# Mutating a minibinder against a carboxymuconolactone decarboxylase family protein

The starting design was a helical minibinder of 65 residues that lay with its second helix against the target, a carboxymuconolactone decarboxylase family protein from Streptomycetaceae. All structures and outcomes here were predicted by a model rather than measured, and real binding may differ.

Target sequence: MSTPSDPATPDAATELPSADSRDTPGTRDTPGTRDTPGTRDIRGVHGASDAHDAAETRQDRLQRGMGMLDRVVGEGGRQVIDSLADISPDLGHHIVAWAFGDIYTRPQLALRDRQLVTLGMLTALGGCEPQLDVHINAALNVGLSAEEIVEALLHSAVYCGMPKALNATAVAKKVFAEHGLLARPEKPGDAAHGVPEQRLPGEGVPRQAGPG

Starting binder sequence: GKEEYIKYLFDETYDYIKENGIDADEEQAKVKFHQEIYPKLKKAGYKISDEEKEELREAFVEYLQ

The predicted pose of the binder on its target:
Amino acid sequence: MSTPSDPATPDAATELPSADSRDTPGTRDTPGTRDTPGTRDIRGVHGASDAHDAAETRQDRLQRGMGMLDRVVGEGGRQVIDSLADISPDLGHHIVAWAFGDIYTRPQLALRDRQLVTLGMLTALGGCEPQLDVHINAALNVGLSAEEIVEALLHSAVYCGMPKALNATAVAKKVFAEHGLLARPEKPGDAAHGVPEQRLPGEGVPRQAGPG
Amino acid sequence: GKEEYIKYLFDETYDYIKENGIDADEEQAKVKFHQEIYPKLKKAGYKISDEEKEELREAFVEYLQ
């Protein structure tokens, strides 16, 4: 709702009018295309979304973002957003609407891949241990195994160095302990590390007495 | 009752796992029990001893298998 929509819509001063055209089918919705030099990029594809639609889109983005936040982060995510309500509710809104509503919902990367990217970035930044805690939990929640998470942190050390990888690993250890996921300590040099035992892919989980 | 709510939570959590293409293995059972099932039971006011917590976790692991 930043800028007012144009007075009607571009060619609406006349035939398209304000109606946004519920009552005028067959509008000429061909957006401004690349034919507008200097400003043509993809603007024509998005020309139907003006500032007037932004207020309605803002509500849709917020609702979509809350759903994605719940799906990826669960209750820990809501606690973070709630913790901002008395100091910066707008930051909480943009986290939900933009990060989770606009970016996380994009289909080009699966949620598990997005968490791997996130863990690498937070590890490399350093000083983000609270966010690592949240996002290691989220990585588990969207289906990454503890083993995959540890591997991602080990991989990150190649580019961000041992201190940052050690700090991130300590956060992962704490999170895994809370979930009961820590295995018995293995001694350095024990066989298991680079030669995984073949495990059957998750055998179907029967819902034999499946309640409904 | 408590038993019916536990069954509901098991089913709801299983649906999430399936809808998201997550492997329904022992590790994910522990994750979802810790992150979703147990907290929801506590939020609903049920008293869960440490022993019962472990029994329920094992039951959910078995439910997924």
């Amino acid at each position: 709702m930043s800028t007012p929509s144009d007075p009607a819509t571009p060619d609406a001063a006349t035939e398209l009018p304000s109606a946004d055209s519920r009552d005028t089918p067959g509008t000429r919705d061909t957006p401004g295309t690349r034919d507008t030099p200097g400003t043509r990029d993809i603007r024509g594809v998005h020309g139907a979304s003006d500032a007037h639609d932004a207020a309605e889109t803002r509500q849709d983005r917020l609702q979509r973002g809350m759903g994605m936040l719940d799906r990826v982060v669960g209750e820990g995510g809501r606690q973070v957003i709630d913790s901002l309500a008395d100091i910066s509710p707008d930051l909480g809104h943009h986290i939900v609407a933009w990060a989770f509503g606009d970016i996380y919902t994009r289909p080009q990367l699966a949620l598990r891949d997005r968490q791997l990217v996130t863990l690498g970035m937070l590890t490399a930044l350093g000083g983000c241990e609270p966010q690592l805690d949240v996002h290691i939990n989220a990585a588990l929640n969207v289906g990454l195994s503890a083993e995959e998470i540890v591997e991602a942190l080990l991989h990150s050390a190649v580019y961000c160095g041992m201190p940052k990888a050690l700090n991130a690993t300590a956060v992962a250890k704490k999170v895994f302990a809370e979930h009961g996921l820590l295995a018995r300590p293995e001694k350095p040099g024990d066989a298991a590390h680079g030669v995984p035992e073949q495990r059957l892919p998750g055998e179907g989980v029967p819902r034999q007495a499946g309640p409904g | 009752g408590k038993e019916e709510y536990i069954k509901y939570l098991f089913d709801e959590t299983y649906d999430y796992i399936k809808e998201n293409g997550i492997d329904a293995d022992e590790e994910q059972a522990k994750v979802k029990f810790h992150q979703e099932i147990y907290p929801k039971l506590k939020k609903a006011g049920y008293k869960i001893s440490d022993e019962e917590k472990e029994e329920l976790r094992e039951a959910f692991v078995e439910y997924l298998q």

Along the binder's helix 2, E27, Q28, K32, H34 and Q35 formed hydrogen bonds to the target's backbone at A146, L140, N141, E178 and N137, respectively. Among them, V31 rested against target L140 and H179, and farther along, K43 formed a salt bridge with target E75. From helix 1, Y16 and N20 reached target R71, while I22 in the connecting loop lay on target V142 and G143.

Each variant was made from the best design so far, called the parent, and compared with it. Residues belong to the binder unless marked as the target's.

## K32W

With K32W in helix 2, the variant scored below the parent. The lysine had donated a hydrogen bond to the backbone of target N141, and with tryptophan the model could not place the binder reliably. A rigid double ring was probably a poor substitute for a slender, flexible chain tipped with an amine.

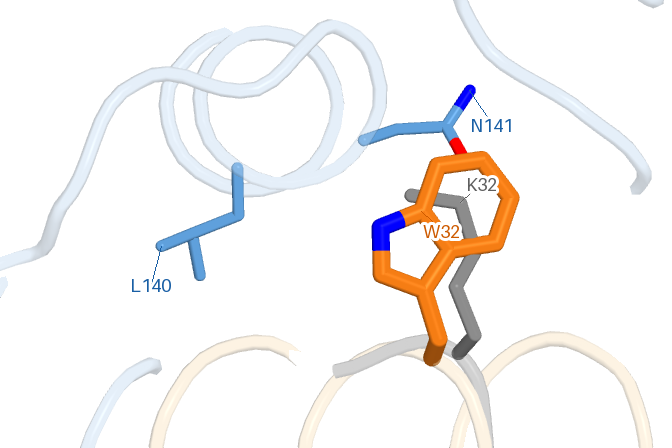
K32W near target L140 and N141, with the old side chain in gray, the new one in orange and target residues in blue. Only one of the repeated predictions is pictured each time, with dashes for its possible hydrogen bonds; a bond that most other predictions lack is treated as absent in the text.

## E27F+Q35L+Q65R

The combination E27F+Q35L+Q65R was far less likely to bind, by the model. E27 had hydrogen bonded to the backbone of target A146, and Q35 to target N137 and H179, whereas the terminal Q65 had no lasting contact. No dependable complex emerged. Neither phenylalanine nor leucine can make side-chain hydrogen bonds, a plausible cause, although the three effects were not separated here.

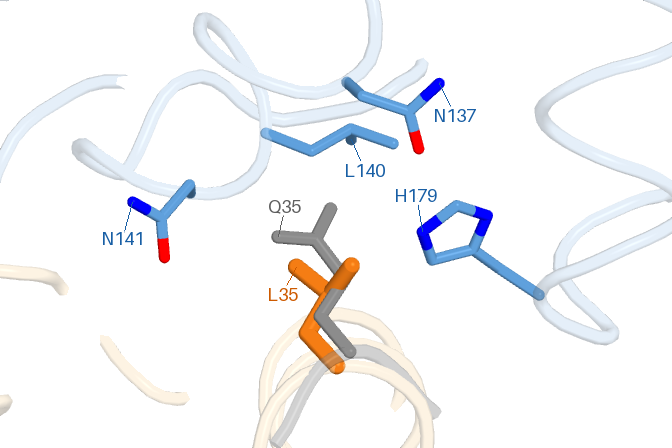
Q35L with target N137, L140, N141 and H179.

## Y14H+V31L+E36Q

Together, Y14H+V31L+E36Q scored far below the parent, and the binder's position became uncertain. Y14 in helix 1 had made no regular contact, and E36 in helix 2 had only grazed target G74. V31 had fitted against target L140 and H179, so the longer leucine may have crowded that spot, but the other mutations could also have contributed.

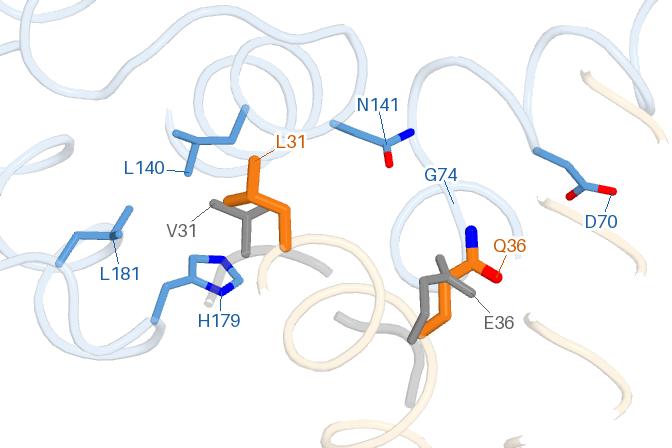
V31L and E36Q with target residues including G74, L140 and H179.

## A24V+H34T+Q35H

The model judged A24V+H34T+Q35H less likely to bind and found no convincing placement for it. A24, in the loop, had no stable partner, but H34 and Q35 had both touched target H179 while bonding to the target's backbone at E178 and N137. Threonine and histidine are polar too, yet their different reach may have left those bonds unmade.

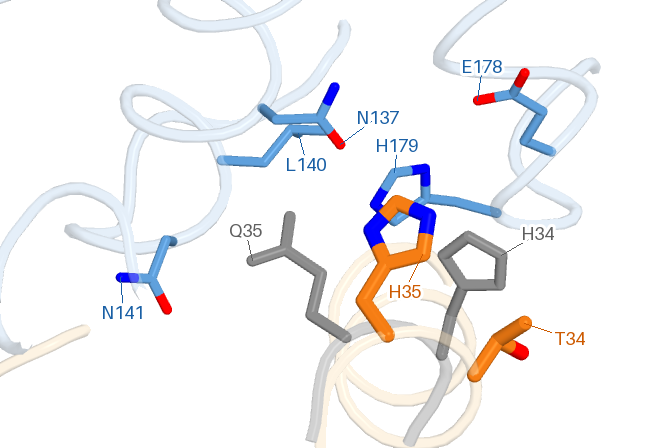
H34T and Q35H with target residues including N137, E178 and H179.

## K32Y

K32Y scored far below the parent. The lysine's bond to the backbone of target N141 gave way to a complex that could not be modelled with confidence. Tyrosine can donate a hydrogen bond, as can tryptophan, so this position seemed to need more than a donor, perhaps lysine's flexibility or charge.

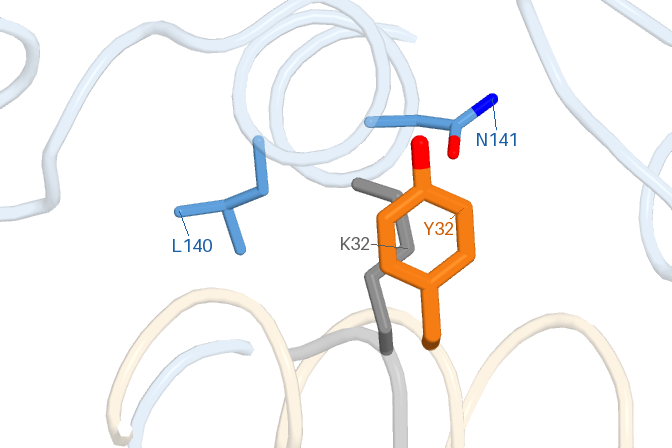
K32Y beside target L140 and N141.

## Q65R

On its own, Q65R scored about level with the parent and was not kept. Neither glutamine nor arginine held a contact with the target from the end of the chain. This suggested that the earlier drop with E27F+Q35L+Q65R had come from one or both of the helix 2 mutations.

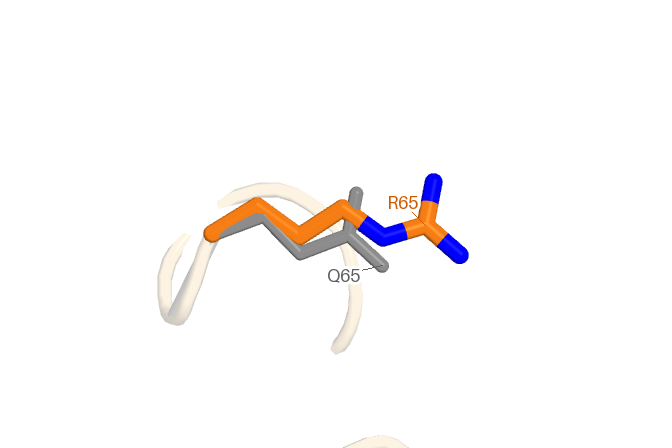
Q65R, with no target residue near enough to be drawn.

## Q28L

Q28L left the binder less likely to bind, by the model. The glutamine in helix 2 had hydrogen bonded to the backbone of target L140, whereas leucine only brushed target L140 and G143. The binder shifted, and I22 came away from target V142 and G143. A nonpolar side chain apparently found too little surface here to repay the lost bond.

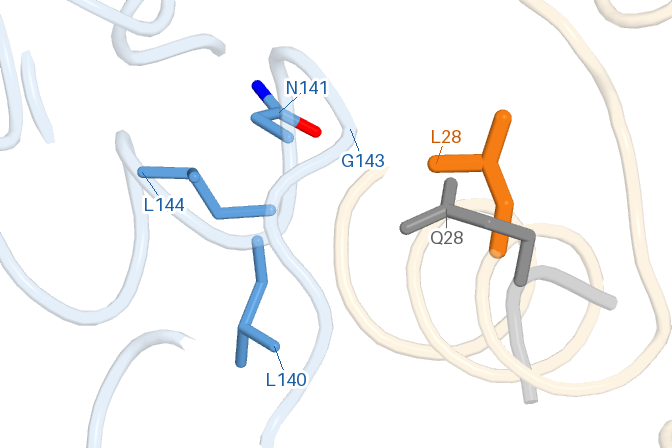
Q28L with target L140, N141, G143 and L144.

## D11I+E27L+K43T

The variant D11I+E27L+K43T scored far below the parent and had no reliable docked position. D11 in helix 1 had lacked a steady partner, but E27 had bonded to the backbone of target A146, and K43 had paired with target E75. Leucine and threonine lack the charged groups behind those interactions, and either loss could have mattered.

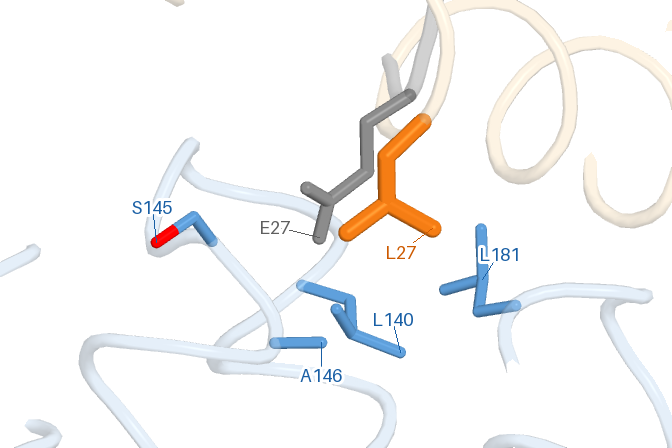
E27L with target L140, S145, A146 and L181.

## E36Y

E36Y scored above the parent and was carried forward. The glutamate in helix 2 had scarcely reached target G74, and the tyrosine made no consistent contact, so the position's own contacts did not explain the gain. One helical turn away, however, K40 acquired a salt bridge with target E75. Removing a nearby negative charge may have freed that lysine to pair with the target.

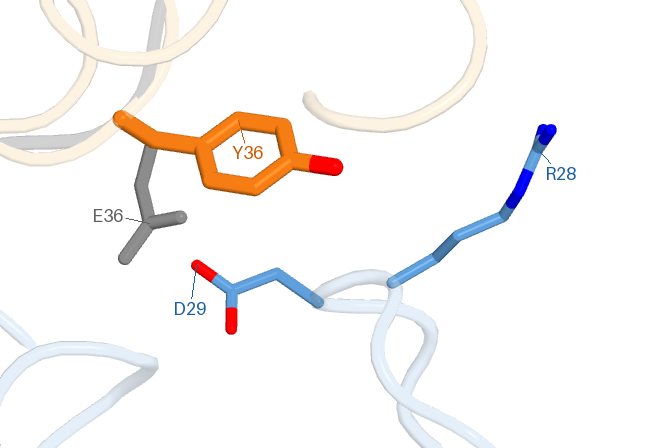
E36Y with target R28 and D29.

## V31I

Added to the E36Y parent, V31I made binding less likely, by the model. Isoleucine kept valine's contacts with target L140 and H179 and also reached target L181, but the binder moved. Q35 traded its packing against target N137 for target N141, Q28 lost its bond to target L140, and K40 lost its salt bridge. One extra carbon seemed enough to push neighboring polar contacts out of alignment.

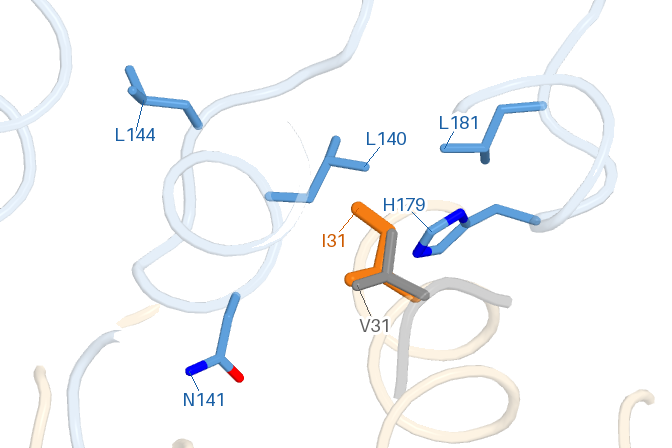
V31I among target L140, N141, L144, H179 and L181.

## K40Y

With K40Y, the design scored far below the parent. The mutation removed the helix 2 charge that had paired with target E75, and the model no longer settled on a binding arrangement. This supported the idea that the salt bridge had contributed to the gain from E36Y.

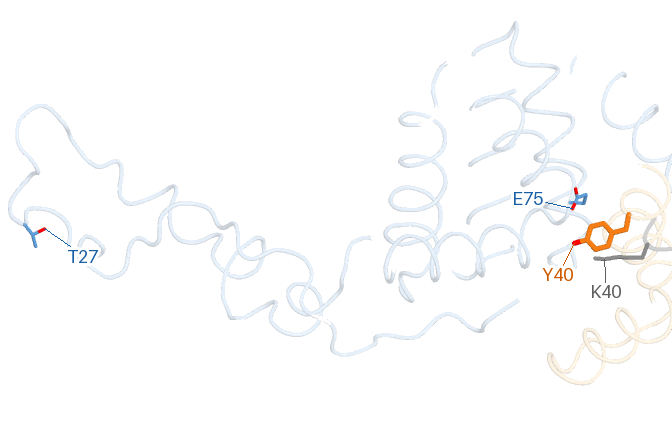
K40Y with target T27 and E75.

## D15E+N20Q+Q35A

By the model, D15E+N20Q+Q35A was more likely to bind, and it became the parent, with E36Y retained. In helix 1, position 15 had no persistent contact before or after, while Q20 lay against target R71 where N20 had hydrogen bonded to it. In helix 2, A35 gave up glutamine's bonds to target N137 and H179, and its own backbone bonded to the backbone of target E75.

The binder settled differently. V31 gained packing against target N141, and K32 gained a further hydrogen bond to that residue, though it also approached the like charge of target R71. Y16 stopped packing against target R71, and I22 moved there from target V142 and G143. Y36 now engaged target D70, R71, G74 and N141. The small alanine may have permitted this new seating, but none of the three mutations was tested alone.

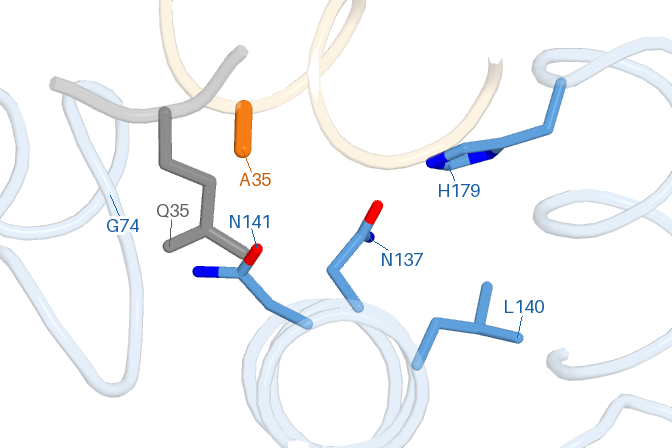
Q35A with target G74, N137, L140, N141 and H179.

## A35G+Y36F+K53R

A35G+Y36F+K53R scored far below the new parent. Glycine kept only a glancing contact with target E75 in place of alanine's backbone bond. Phenylalanine still lay against target G74 and N141 but lacked tyrosine's hydrogen bonds to target D70, R71 and N141. In helix 3, R53 lost the lysine's faint contact with target E178.

The binder also shifted, loosening the hold of K32 on target N141. The missing hydroxyl and glycine's tendency to destabilize helices were both plausible causes, and this variant could not distinguish them.

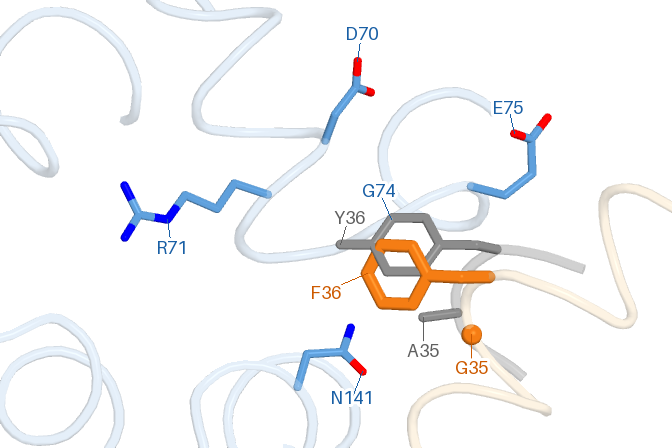
A35G and Y36F with target D70, R71, G74, E75 and N141.

## K32F

The model rated K32F far less likely to bind. The lysine had lain against target N141 and bonded to both its backbone and side chain, despite the positive charge of target R71 nearby. Phenylalanine removed that possible repulsion but yielded no trustworthy complex. As with tryptophan and tyrosine, a ring apparently could not replace lysine's reach and polar tip.

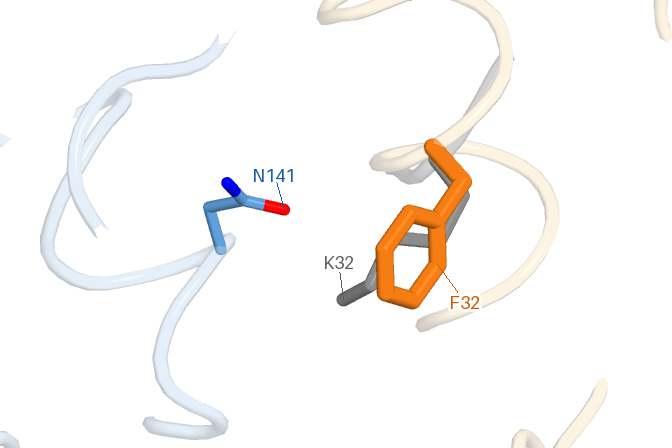
K32F beside target N141.

## I22F

I22F scored much the same as the parent, so isoleucine stayed. Both side chains rested on target R71 from the loop. The binder shifted, with Q20 losing its contact with that arginine and K32 moving away from its charge. A lost contact and an eased repulsion may have roughly cancelled.

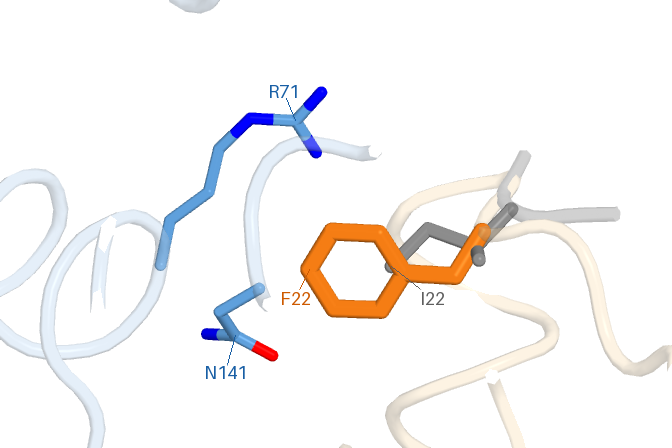
I22F with target R71 and N141.

## E27L

Tested alone, E27L scored far below the parent. Leucine preserved the packing against target S145 and L181 but lost the hydrogen bond to the backbone of target A146. As the binder moved, Y36 lost its bond to the backbone of target R71, although Q20 gained a bond to that arginine and K32 drew away from it. Packing alone seemed insufficient at position 27, where a carboxylate can accept a hydrogen bond from a backbone NH.

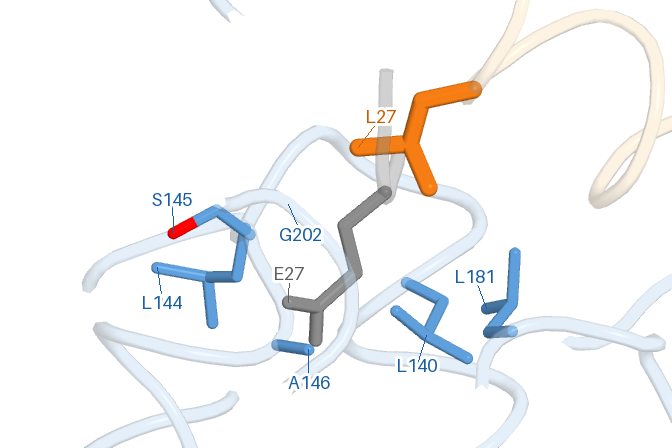
E27L with target residues including S145, A146 and L181.

## The final design: D15E+N20Q+Q35A+E36Y

The best design overall carried D15E+N20Q+Q35A+E36Y. It scored far above the starting design, and its interface was predicted with confidence.

Final binder sequence: GKEEYIKYLFDETYEYIKEQGIDADEEQAKVKFHAYIYPKLKKAGYKISDEEKEELREAFVEYLQ

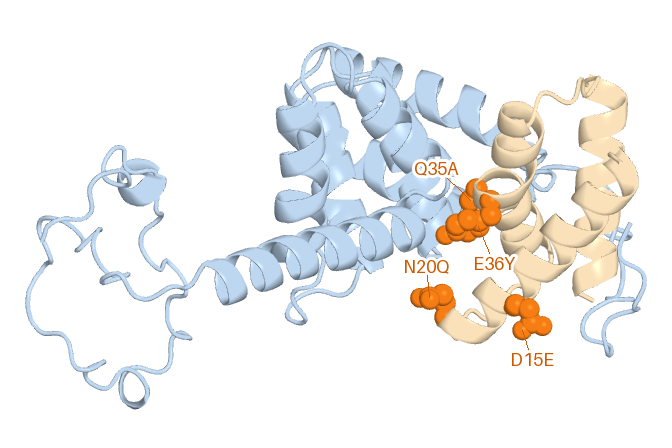
The whole final complex, with the target in pale blue, the binder in pale orange and the side chains that differ from the start as orange spheres.

## What this target wanted from a binder

The predictions favored a helix that met the target's backbone with well-placed polar side chains. Single mutations supported glutamate at binder position 27 for target A146, glutamine at 28 for target L140, and lysine at 32 for target N141. They also favored a compact valine at 31 against target L140, and lysine at 40 near target E75.

Tyrosine was preferred to glutamate at 36, and in the final complex it linked target D70 and R71 with target N141. The evidence for alanine at 35, histidine at 34 beside target E178 and H179, and lysine at 43 opposite target E75 was less direct, because those positions changed only in combinations. Positions 22 and 65 tolerated the substitutions tried, without benefit.

Above all, the predictions argued against aromatic rings at 32, tyrosine at 40, leucine at 27 or 28, and extra bulk at 31. At these positions, a larger or more hydrophobic side chain did not make up for the hydrogen bonds and charge pairing it displaced.